Substitutions in an antibody against a GIY-YIG domain-containing protein

The target was a bacterial GIY-YIG domain-containing protein: MFYVYVLRSLKDGRLYKGLTQDVTKRLKQHNQGENRSTKGFVPWELVFTKEFNSRPEARTYEKYLKSGSGREFLKEIL

The starting antibody Fv, numbered sequentially along each chain, was: VH: EVQLVQSGAEVKKPGSSVKVSCKASGGSFRASFFSWVRQAPGQGLEWMGGIILLLDITNYAQKFQGRVTITADESTSTAYMELSSLRSEDTAVYYCARGKGRPFGFDIWGQGTLVTVSS VL: NFMLTQPHSVSESPGKTVTISCTRSSGDIGLGSIYWYQQRPGSAPTTVIYRFFKRPSGVPDRFSGSIDSSSNSASLTISGLKTEDEADYYCQSADLFKHTVVFGGGTKLTVL

Folding the sequences together gives this model.
Amino acid sequence: MFYVYVLRSLKDGRLYKGLTQDVTKRLKQHNQGENRSTKGFVPWELVFTKEFNSRPEARTYEKYLKSGSGREFLKEIL
Amino acid sequence: EVQLVQSGAEVKKPGSSVKVSCKASGGSFRASFFSWVRQAPGQGLEWMGGIILLLDITNYAQKFQGRVTITADESTSTAYMELSSLRSEDTAVYYCARGKGRPFGFDIWGQGTLVTVSS
Amino acid sequence: NFMLTQPHSVSESPGKTVTISCTRSSGDIGLGSIYWYQQRPGSAPTTVIYRFFKRPSGVPDRFSGSIDSSSNSASLTISGLKTEDEADYYCQSADLFKHTVVFGGGTKLTVL
């Protein structure tokens, strides 16, 4: 299973959107400072997940969430 | 301002069903997470289930699976909880609660509905 | 699934500070936001902290939330304790994979 996930920084409220097979492990890596783009804004909390059967489907949805319409969707539900 | 107003107290016999309503005023009804949380006398808060219309999500706590039905009517901005096969252990105050669709927390609580199940 | 564990009761004198913990049994505490609810006897719960740290409008700034990653817990801290703070306090999180809600067992705060 592949997951598209959204993290919110507890430091300043910014969002990070990603794709992984293991959200639990990935969140831990972010909070341990192991990702250059997110280490400056730790700690992070998980605020959204969506499960997909394939990586291409998950990738398409990740791209959607990174688009303007995806941002509007997240504003509505977060 | 958002408010949740619940239907009045009910007295029920074992084996019957109860349906409690929760009318929301203000806020975005479709994007909100509406939950039902009960509290037996002297006990803690117990989540029963919840619904988000926008995401087509309706989920129940395992303990209540098969006995609880949660629905929402967007046209009246009202959420409902129906609990069937009532037992004396179902005597409790039933709260509805609302929050943003994710991450499933609550900002507004209804006043509570006392349901008494007695023979 | 996971559980949230709170102390059963805490007590403290007026004017002092109390901290109520909420420990997640499995997975990082950040896998779901933590909310805190106050329930006075005979009343519906009210939200005093959302998203770990934030106070709703009308909640005094003597209420605060915190995280301790090393103990995998969140905490509610009440400073300048008042007799009106005597209540039950519940923490709550969610399972964002199963779309379910998890409450802590509740903590009875007594103000002596």
């Amino acid at each position: 299973m592949f997951y598209v996930y959204v993290l919110r920084s507890l430091k300043d409220g910014r969002l990070y959107k990603g794709l992984t097979q293991d959200v639990t492990k990935r969140l831990k890596q972010h909070n341990q400072g192991e990702n250059r783009s997110t280490k400056g804004f730790v700690p992070w909390e998980l605020v959204f997940t969506k499960e997909f059967n394939s990586r291409p489907e998950a990738r398409t949805y990740e791209k959607y969430l990174k688009s303007g319409s995806g941002r509007e969707f997240l504003k509505e539900i977060l | 301002e958002v408010q949740l107003v619940q239907s009045g107290a009910e007295v029920k016999k074992p084996g019957s069903s109860v349906k409690v309503s929760c009318k929301a005023s203000g806020g975005s009804f479709r994007a909100s997470f509406f939950s039902w949380v009960r509290q037996a006398p002297g006990q803690g808060l117990e989540w029963m289930g919840g619904i988000i219309l926008l995401l087509d999500i309706t989920n129940y706590a395992q303990k209540f699976q098969g006995r609880v039905t949660i629905t929402a009517d967007e046209s009246t901005s009202t959420a409902y909880m129906e609990l069937s096969s009532l037992r004396s252990e179902d005597t409790a105050v039933y709260y509805c609660a609302r929050g943003k669709g994710r991450p499933f927390g609550f900002d507004i609580w209804g006043q509570g509905t006392l349901v008494t199940v007695s023979s | 699934n996971f559980m949230l564990t709170q102390p059963h009761s805490v007590s403290e004198s007026p004017g002092k500070t109390v901290t109520i913990s909420c420990t997640r049994s499995s997975g990082d505490i950040g896998l779901g936001s933590i909310y805190w609810y106050q329930q006075r006897p005979g009343s519906a719960p009210t939200t005093v902290i959302y998203r770990f740290f934030k106070r709703p409008s009308g909640v005094p700034d003597r209420f605060s939330g915190s995280i301790d990653s090393s103990s995998n817990s969140a905490s509610l801290t009440i400073s300048g304790l008042k007799t009106e703070d005597e209540a039950d306090y519940y923490c709550q999180s969610a399972d964002l994979f199963k779309h379910t809600v998890v409450f802590g067992g509740g903590t009875k705060l007594t103000v002596l």

All structures and binding effects here are computed estimates that only experiments could confirm.

The first mutant, light-chain S33Y, was predicted to bind far worse than the starting baseline. Serine had hydrogen-bonded to target Glu45. Tyrosine kept that bond and also reached target Arg8 and Val47, but the neighboring loop lost its packing on target Leu27, and light-chain Gly30 lost its backbone hydrogen bond to target Leu46. Accommodating the ring may have displaced the loop.

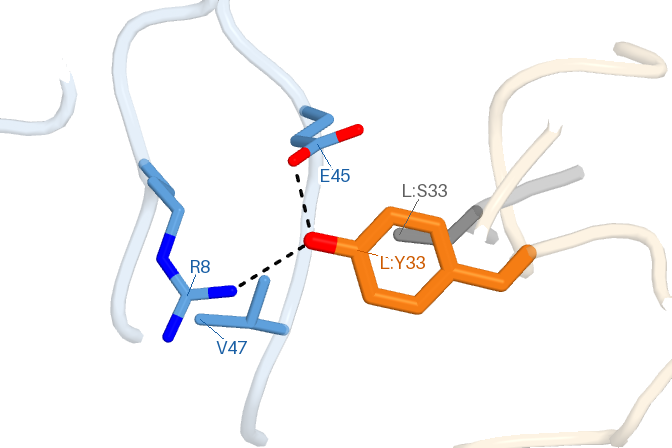
Light-chain S33Y, with the old side chain in gray, the new one in orange, and target Arg8, Glu45 and Val47 in blue. Dashes in these pictures mark polar contacts in a single prediction; the text follows the consensus of the predictions, so the two can differ.

Light-chain L31Y was far inferior by the score. Leucine had rested against Thr24 and Leu27 on a target helix, whereas tyrosine held only Thr24, and light-chain Asp28 also lost Leu27. This patch seemed to suit a branched aliphatic side chain better than a flat ring.

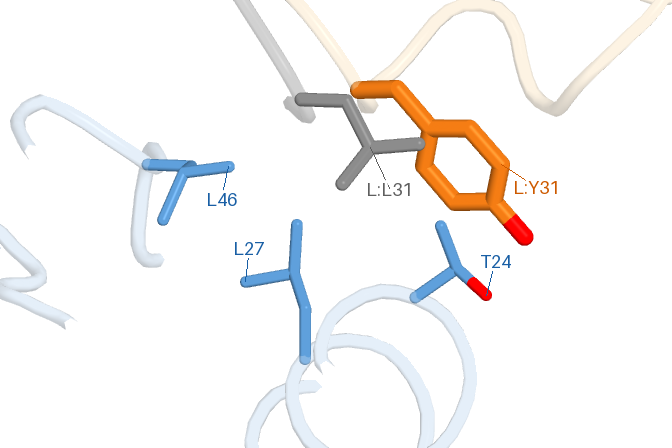
Light-chain L31Y beside target Thr24, Leu27 and Leu46.

Heavy-chain R102M was predicted to bind better and became the baseline. Both residues packed against target Phe48 and made a backbone hydrogen bond with target Ile77, so the contacts alone did not explain the gain. A flexible, uncharged side chain may be less costly to bury beside phenylalanine.

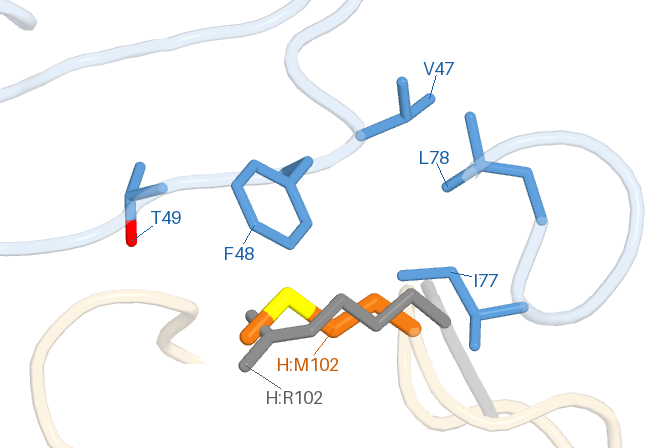
Heavy-chain R102M with target Phe48, Ile77 and Leu78.

With light-chain G32A, the antibody was predicted to bind worse. Glycine had only grazed target Leu46, and alanine found no stable partner. The backbone bonds from light-chain Gly30 to target Leu46 and from heavy-chain Gly101 to target Ile77 disappeared. The light-chain loop may need glycine's small size or conformational freedom here.

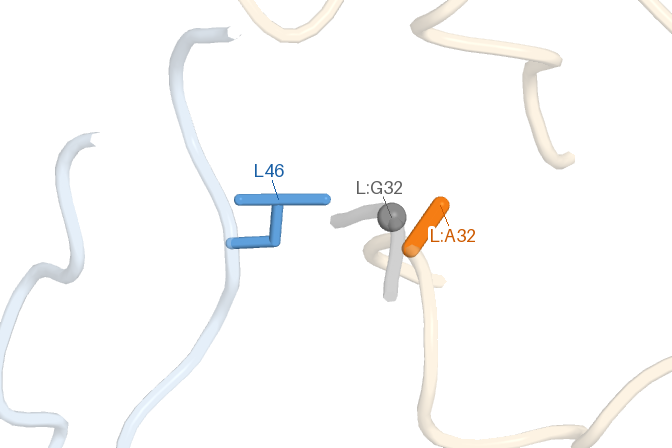
Light-chain G32A near target Leu46.

Heavy-chain L55F and G101A together were about level by the score, leaving the baseline in place. Phenylalanine kept leucine's contact with target Phe73, and both new side chains packed against target Ile77. The extra nonpolar contact brought no evident benefit.

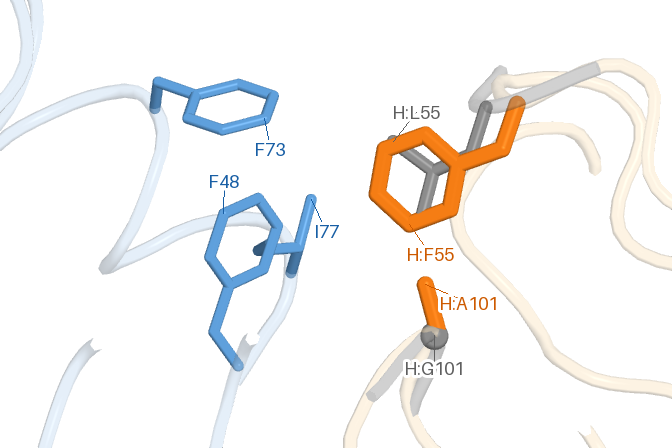
Heavy-chain L55F and G101A with target Phe48, Phe73 and Ile77.

The mutant combining light-chain G32M and S33Y was predicted to bind far worse. Methionine made fuller contact with target Leu46 than glycine had, and tyrosine replaced serine's hydrogen bond with packing on target Glu45 and Val47. The backbone bonds to target Leu46 and Ile77 were again lost, suggesting that added packing could not compensate for disturbed loops.

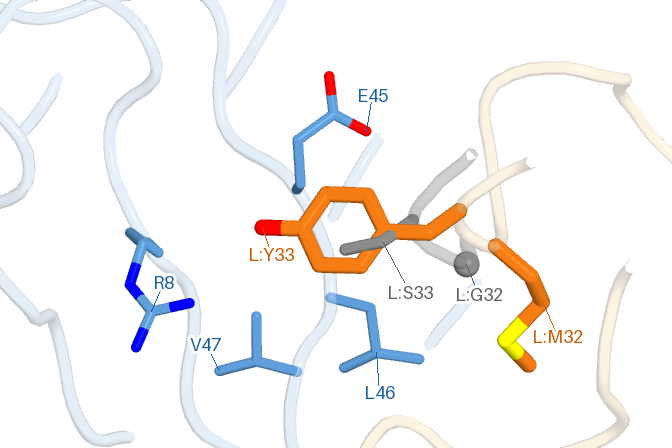
Light-chain G32M and S33Y with target Glu45, Leu46 and Val47.

Heavy-chain L54Y with M102W was inferior to the baseline by the score. Tyrosine settled against target Phe73 and Ile77, which leucine had only brushed. Tryptophan, however, lost methionine's packing on target Phe48 and its backbone bond to Ile77, and the light-chain bond to target Leu46 also went. A poor fit of the bulky indole was plausible, although neither substitution was tested alone.

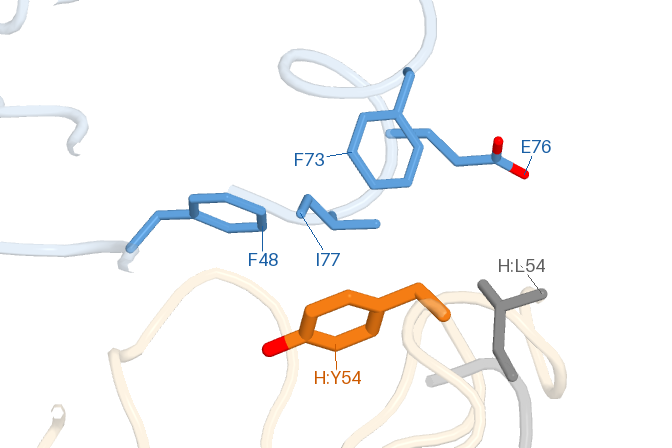
Heavy-chain L54Y with target Phe73, Glu76 and Ile77.

Pairing heavy-chain L54R with light-chain G30W gave a mutant that was predicted to bind better, and both substitutions joined the baseline. Where leucine had made only glancing contact, arginine lay against target Phe73 and formed a salt bridge with target Glu76, using its length as well as its charge. Tryptophan kept glycine's backbone bond to target Leu46 and added packing on target Leu10 and Pro43. Elsewhere, light-chain Arg51 gained a salt bridge with target Glu45, while heavy-chain Gly101 lost its backbone bond. Either substitution, or both, could have produced the gain.

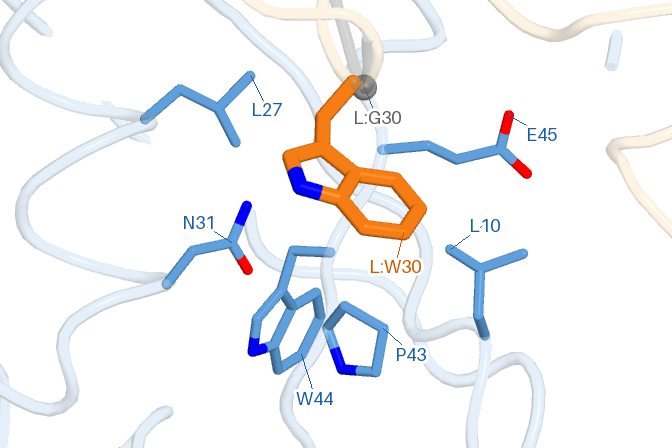
Light-chain G30W with target Leu10, Pro43 and Glu45.

Heavy-chain A31S left predicted binding about the same and was not kept. Serine touched target Glu76 as alanine had, and its hydroxyl added no hydrogen bond to the target.

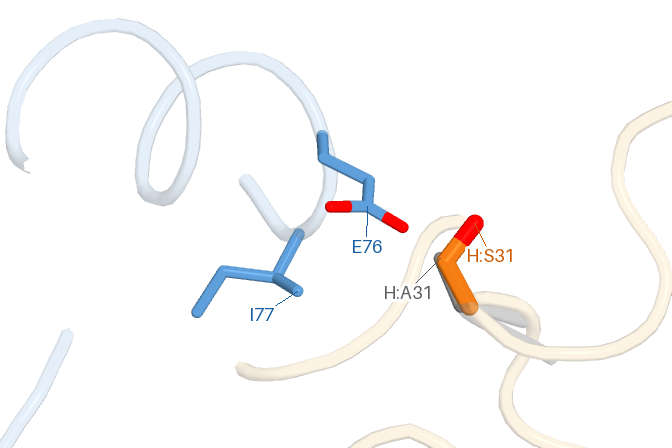
Heavy-chain A31S beside target Glu76 and Ile77.

On its own, heavy-chain G101A was comparable to the baseline by the score. Alanine turned a marginal contact with target Ile77 into packing and a restored backbone bond, and heavy-chain Pro103 reached target Val47. The contacts did not explain why this brought no gain, and glycine stayed.

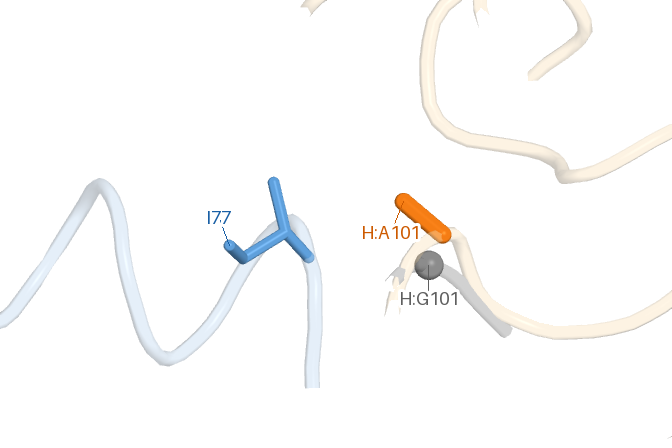
Heavy-chain G101A beside target Ile77.

Light-chain S33R with R51D was predicted to bind about as well as the baseline and was set aside. Light-chain Arg51 had formed a salt bridge with target Glu45 while lying near the like charge of target Arg8. Aspartate made no lasting contact, but the new arginine, replacing serine's hydrogen bond, took over both the attraction and the repulsion. The pair apparently just relocated a positive charge at the interface.

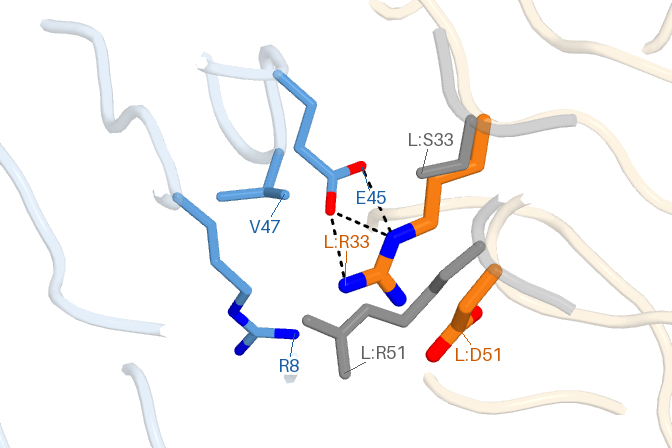
Light-chain S33R and R51D with target Arg8, Glu45 and Val47.

Heavy-chain G101D with light-chain L31F was far inferior by the score. Aspartate formed a salt bridge with target Arg8 that glycine could not, and phenylalanine added target Val23 and Leu46 to leucine's contacts. Yet heavy-chain Met102 lost its hold on target Phe48 and Ile77, and light-chain Trp30 lost its backbone bond to Leu46. These losses probably outweighed the new contacts.

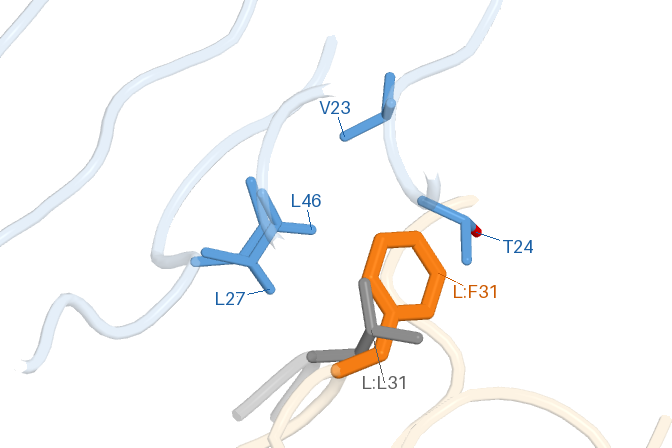
Light-chain L31F with target Val23, Thr24, Leu27 and Leu46.

The mutant carrying heavy-chain G101V and light-chain W30S was predicted to bind worse. Valine gained packing and a backbone bond at target Ile77, much as alanine had. Serine kept the backbone bond to target Leu46 and hydrogen-bonded to target Asn31, but gave up tryptophan's packing on target Leu10 and Pro43. That loss was a likely cause, though valine could also have contributed.

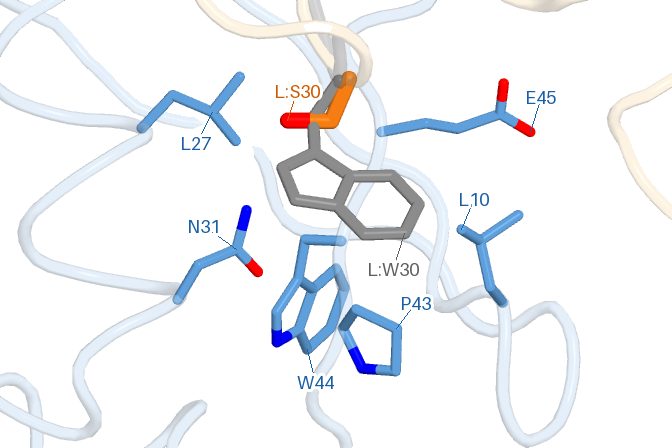
Light-chain W30S with target Leu10, Asn31 and Pro43.

Light-chain L31F and S33R together were predicted to bind far worse. Phenylalanine touched target Thr24 and Leu27 as leucine had, while arginine exchanged serine's hydrogen bond for a salt bridge with target Glu45, close to target Arg8. Despite new heavy-chain packing, the backbone bond to target Leu46 was lost. Since every mutant with a ring at light-chain position 31 had fared badly, phenylalanine was the stronger suspect.

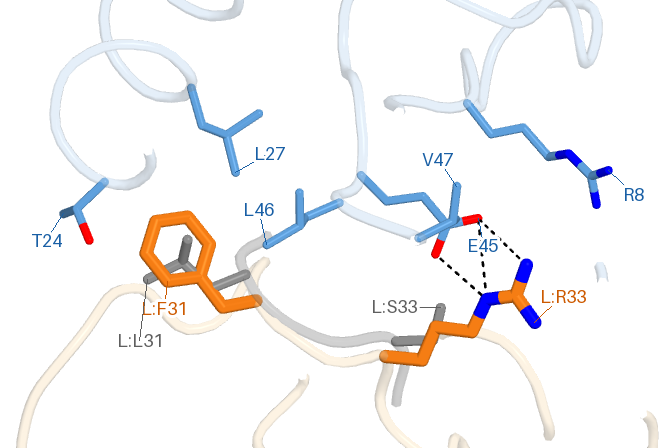
Light-chain L31F and S33R with target Arg8, Thr24, Leu27 and Glu45.

Light-chain W30L with F53I was superior by the score and became the baseline. Leucine preserved the backbone bond to target Leu46 and packed against target Glu45 instead of Leu10 and Pro43. Isoleucine only skimmed target Leu10, where phenylalanine had packed. The contacts offered no clear reason for the gain, and the two substitutions were not tested separately.

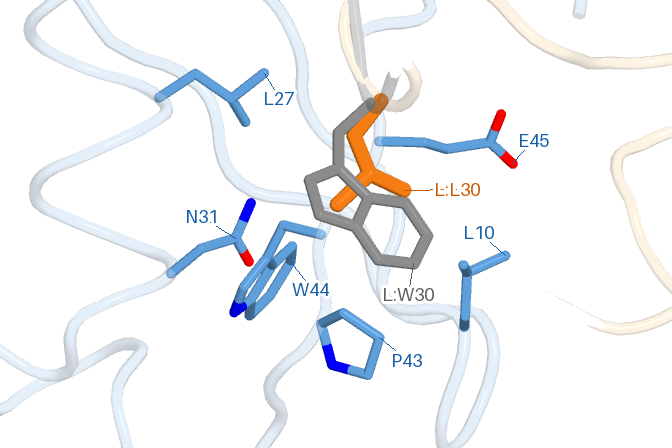
Light-chain W30L with target Leu10, Pro43 and Glu45.

This last baseline was the best design overall. It differed from the start by heavy-chain L54R and R102M and light-chain G30L and F53I, and it was predicted to bind far better, with a confidently modelled interface.

Its sequence was: VH: EVQLVQSGAEVKKPGSSVKVSCKASGGSFRASFFSWVRQAPGQGLEWMGGIILRLDITNYAQKFQGRVTITADESTSTAYMELSSLRSEDTAVYYCARGKGMPFGFDIWGQGTLVTVSS VL: NFMLTQPHSVSESPGKTVTISCTRSSGDILLGSIYWYQQRPGSAPTTVIYRFIKRPSGVPDRFSGSIDSSSNSASLTISGLKTEDEADYYCQSADLFKHTVVFGGGTKLTVL

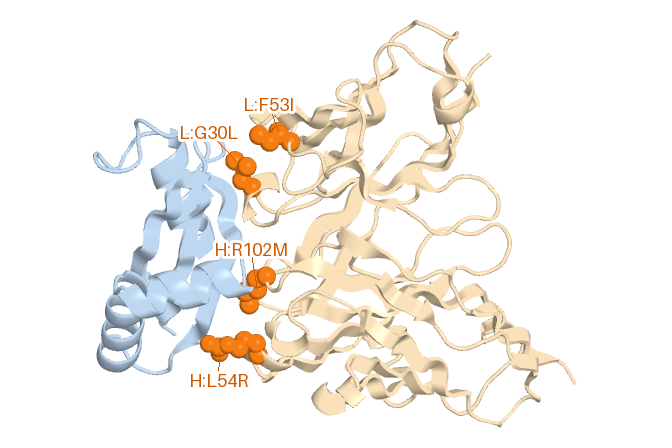
The whole final complex, with the target in pale blue, the antibody in pale orange and the side chains that differ from the start as orange spheres.

Against this target, the predictions favored a light-chain loop held to target Leu46 by the backbone of position 30. Every mutant that lost this bond was inferior by the score. The better designs had a side chain there that could also pack, leucine or tryptophan, followed by light-chain Leu31 against target Thr24 and Leu27, a compact Gly32, and Ser33 as a polar partner for target Glu45. Light-chain Phe52, Leu96 and Phe97 were never varied but supplied nonpolar packing from target Leu10 across the strand spanning Glu45 to Thr49.

On the heavy-chain side, the predictions favored a flexible, nonpolar methionine at position 102, against target Phe48 and bonded through its backbone to target Ile77. They also favored, as part of a pair, a long, positive side chain at position 54 beside target Phe73 and Glu76. Small changes at heavy-chain positions 31 and 101 offered nothing. The changes they disfavored were rings at light-chain positions 31 and 33, anything larger than glycine at light-chain 32, probably tryptophan at heavy-chain 102, and new side-chain contacts made at the expense of the backbone bond to target Leu46.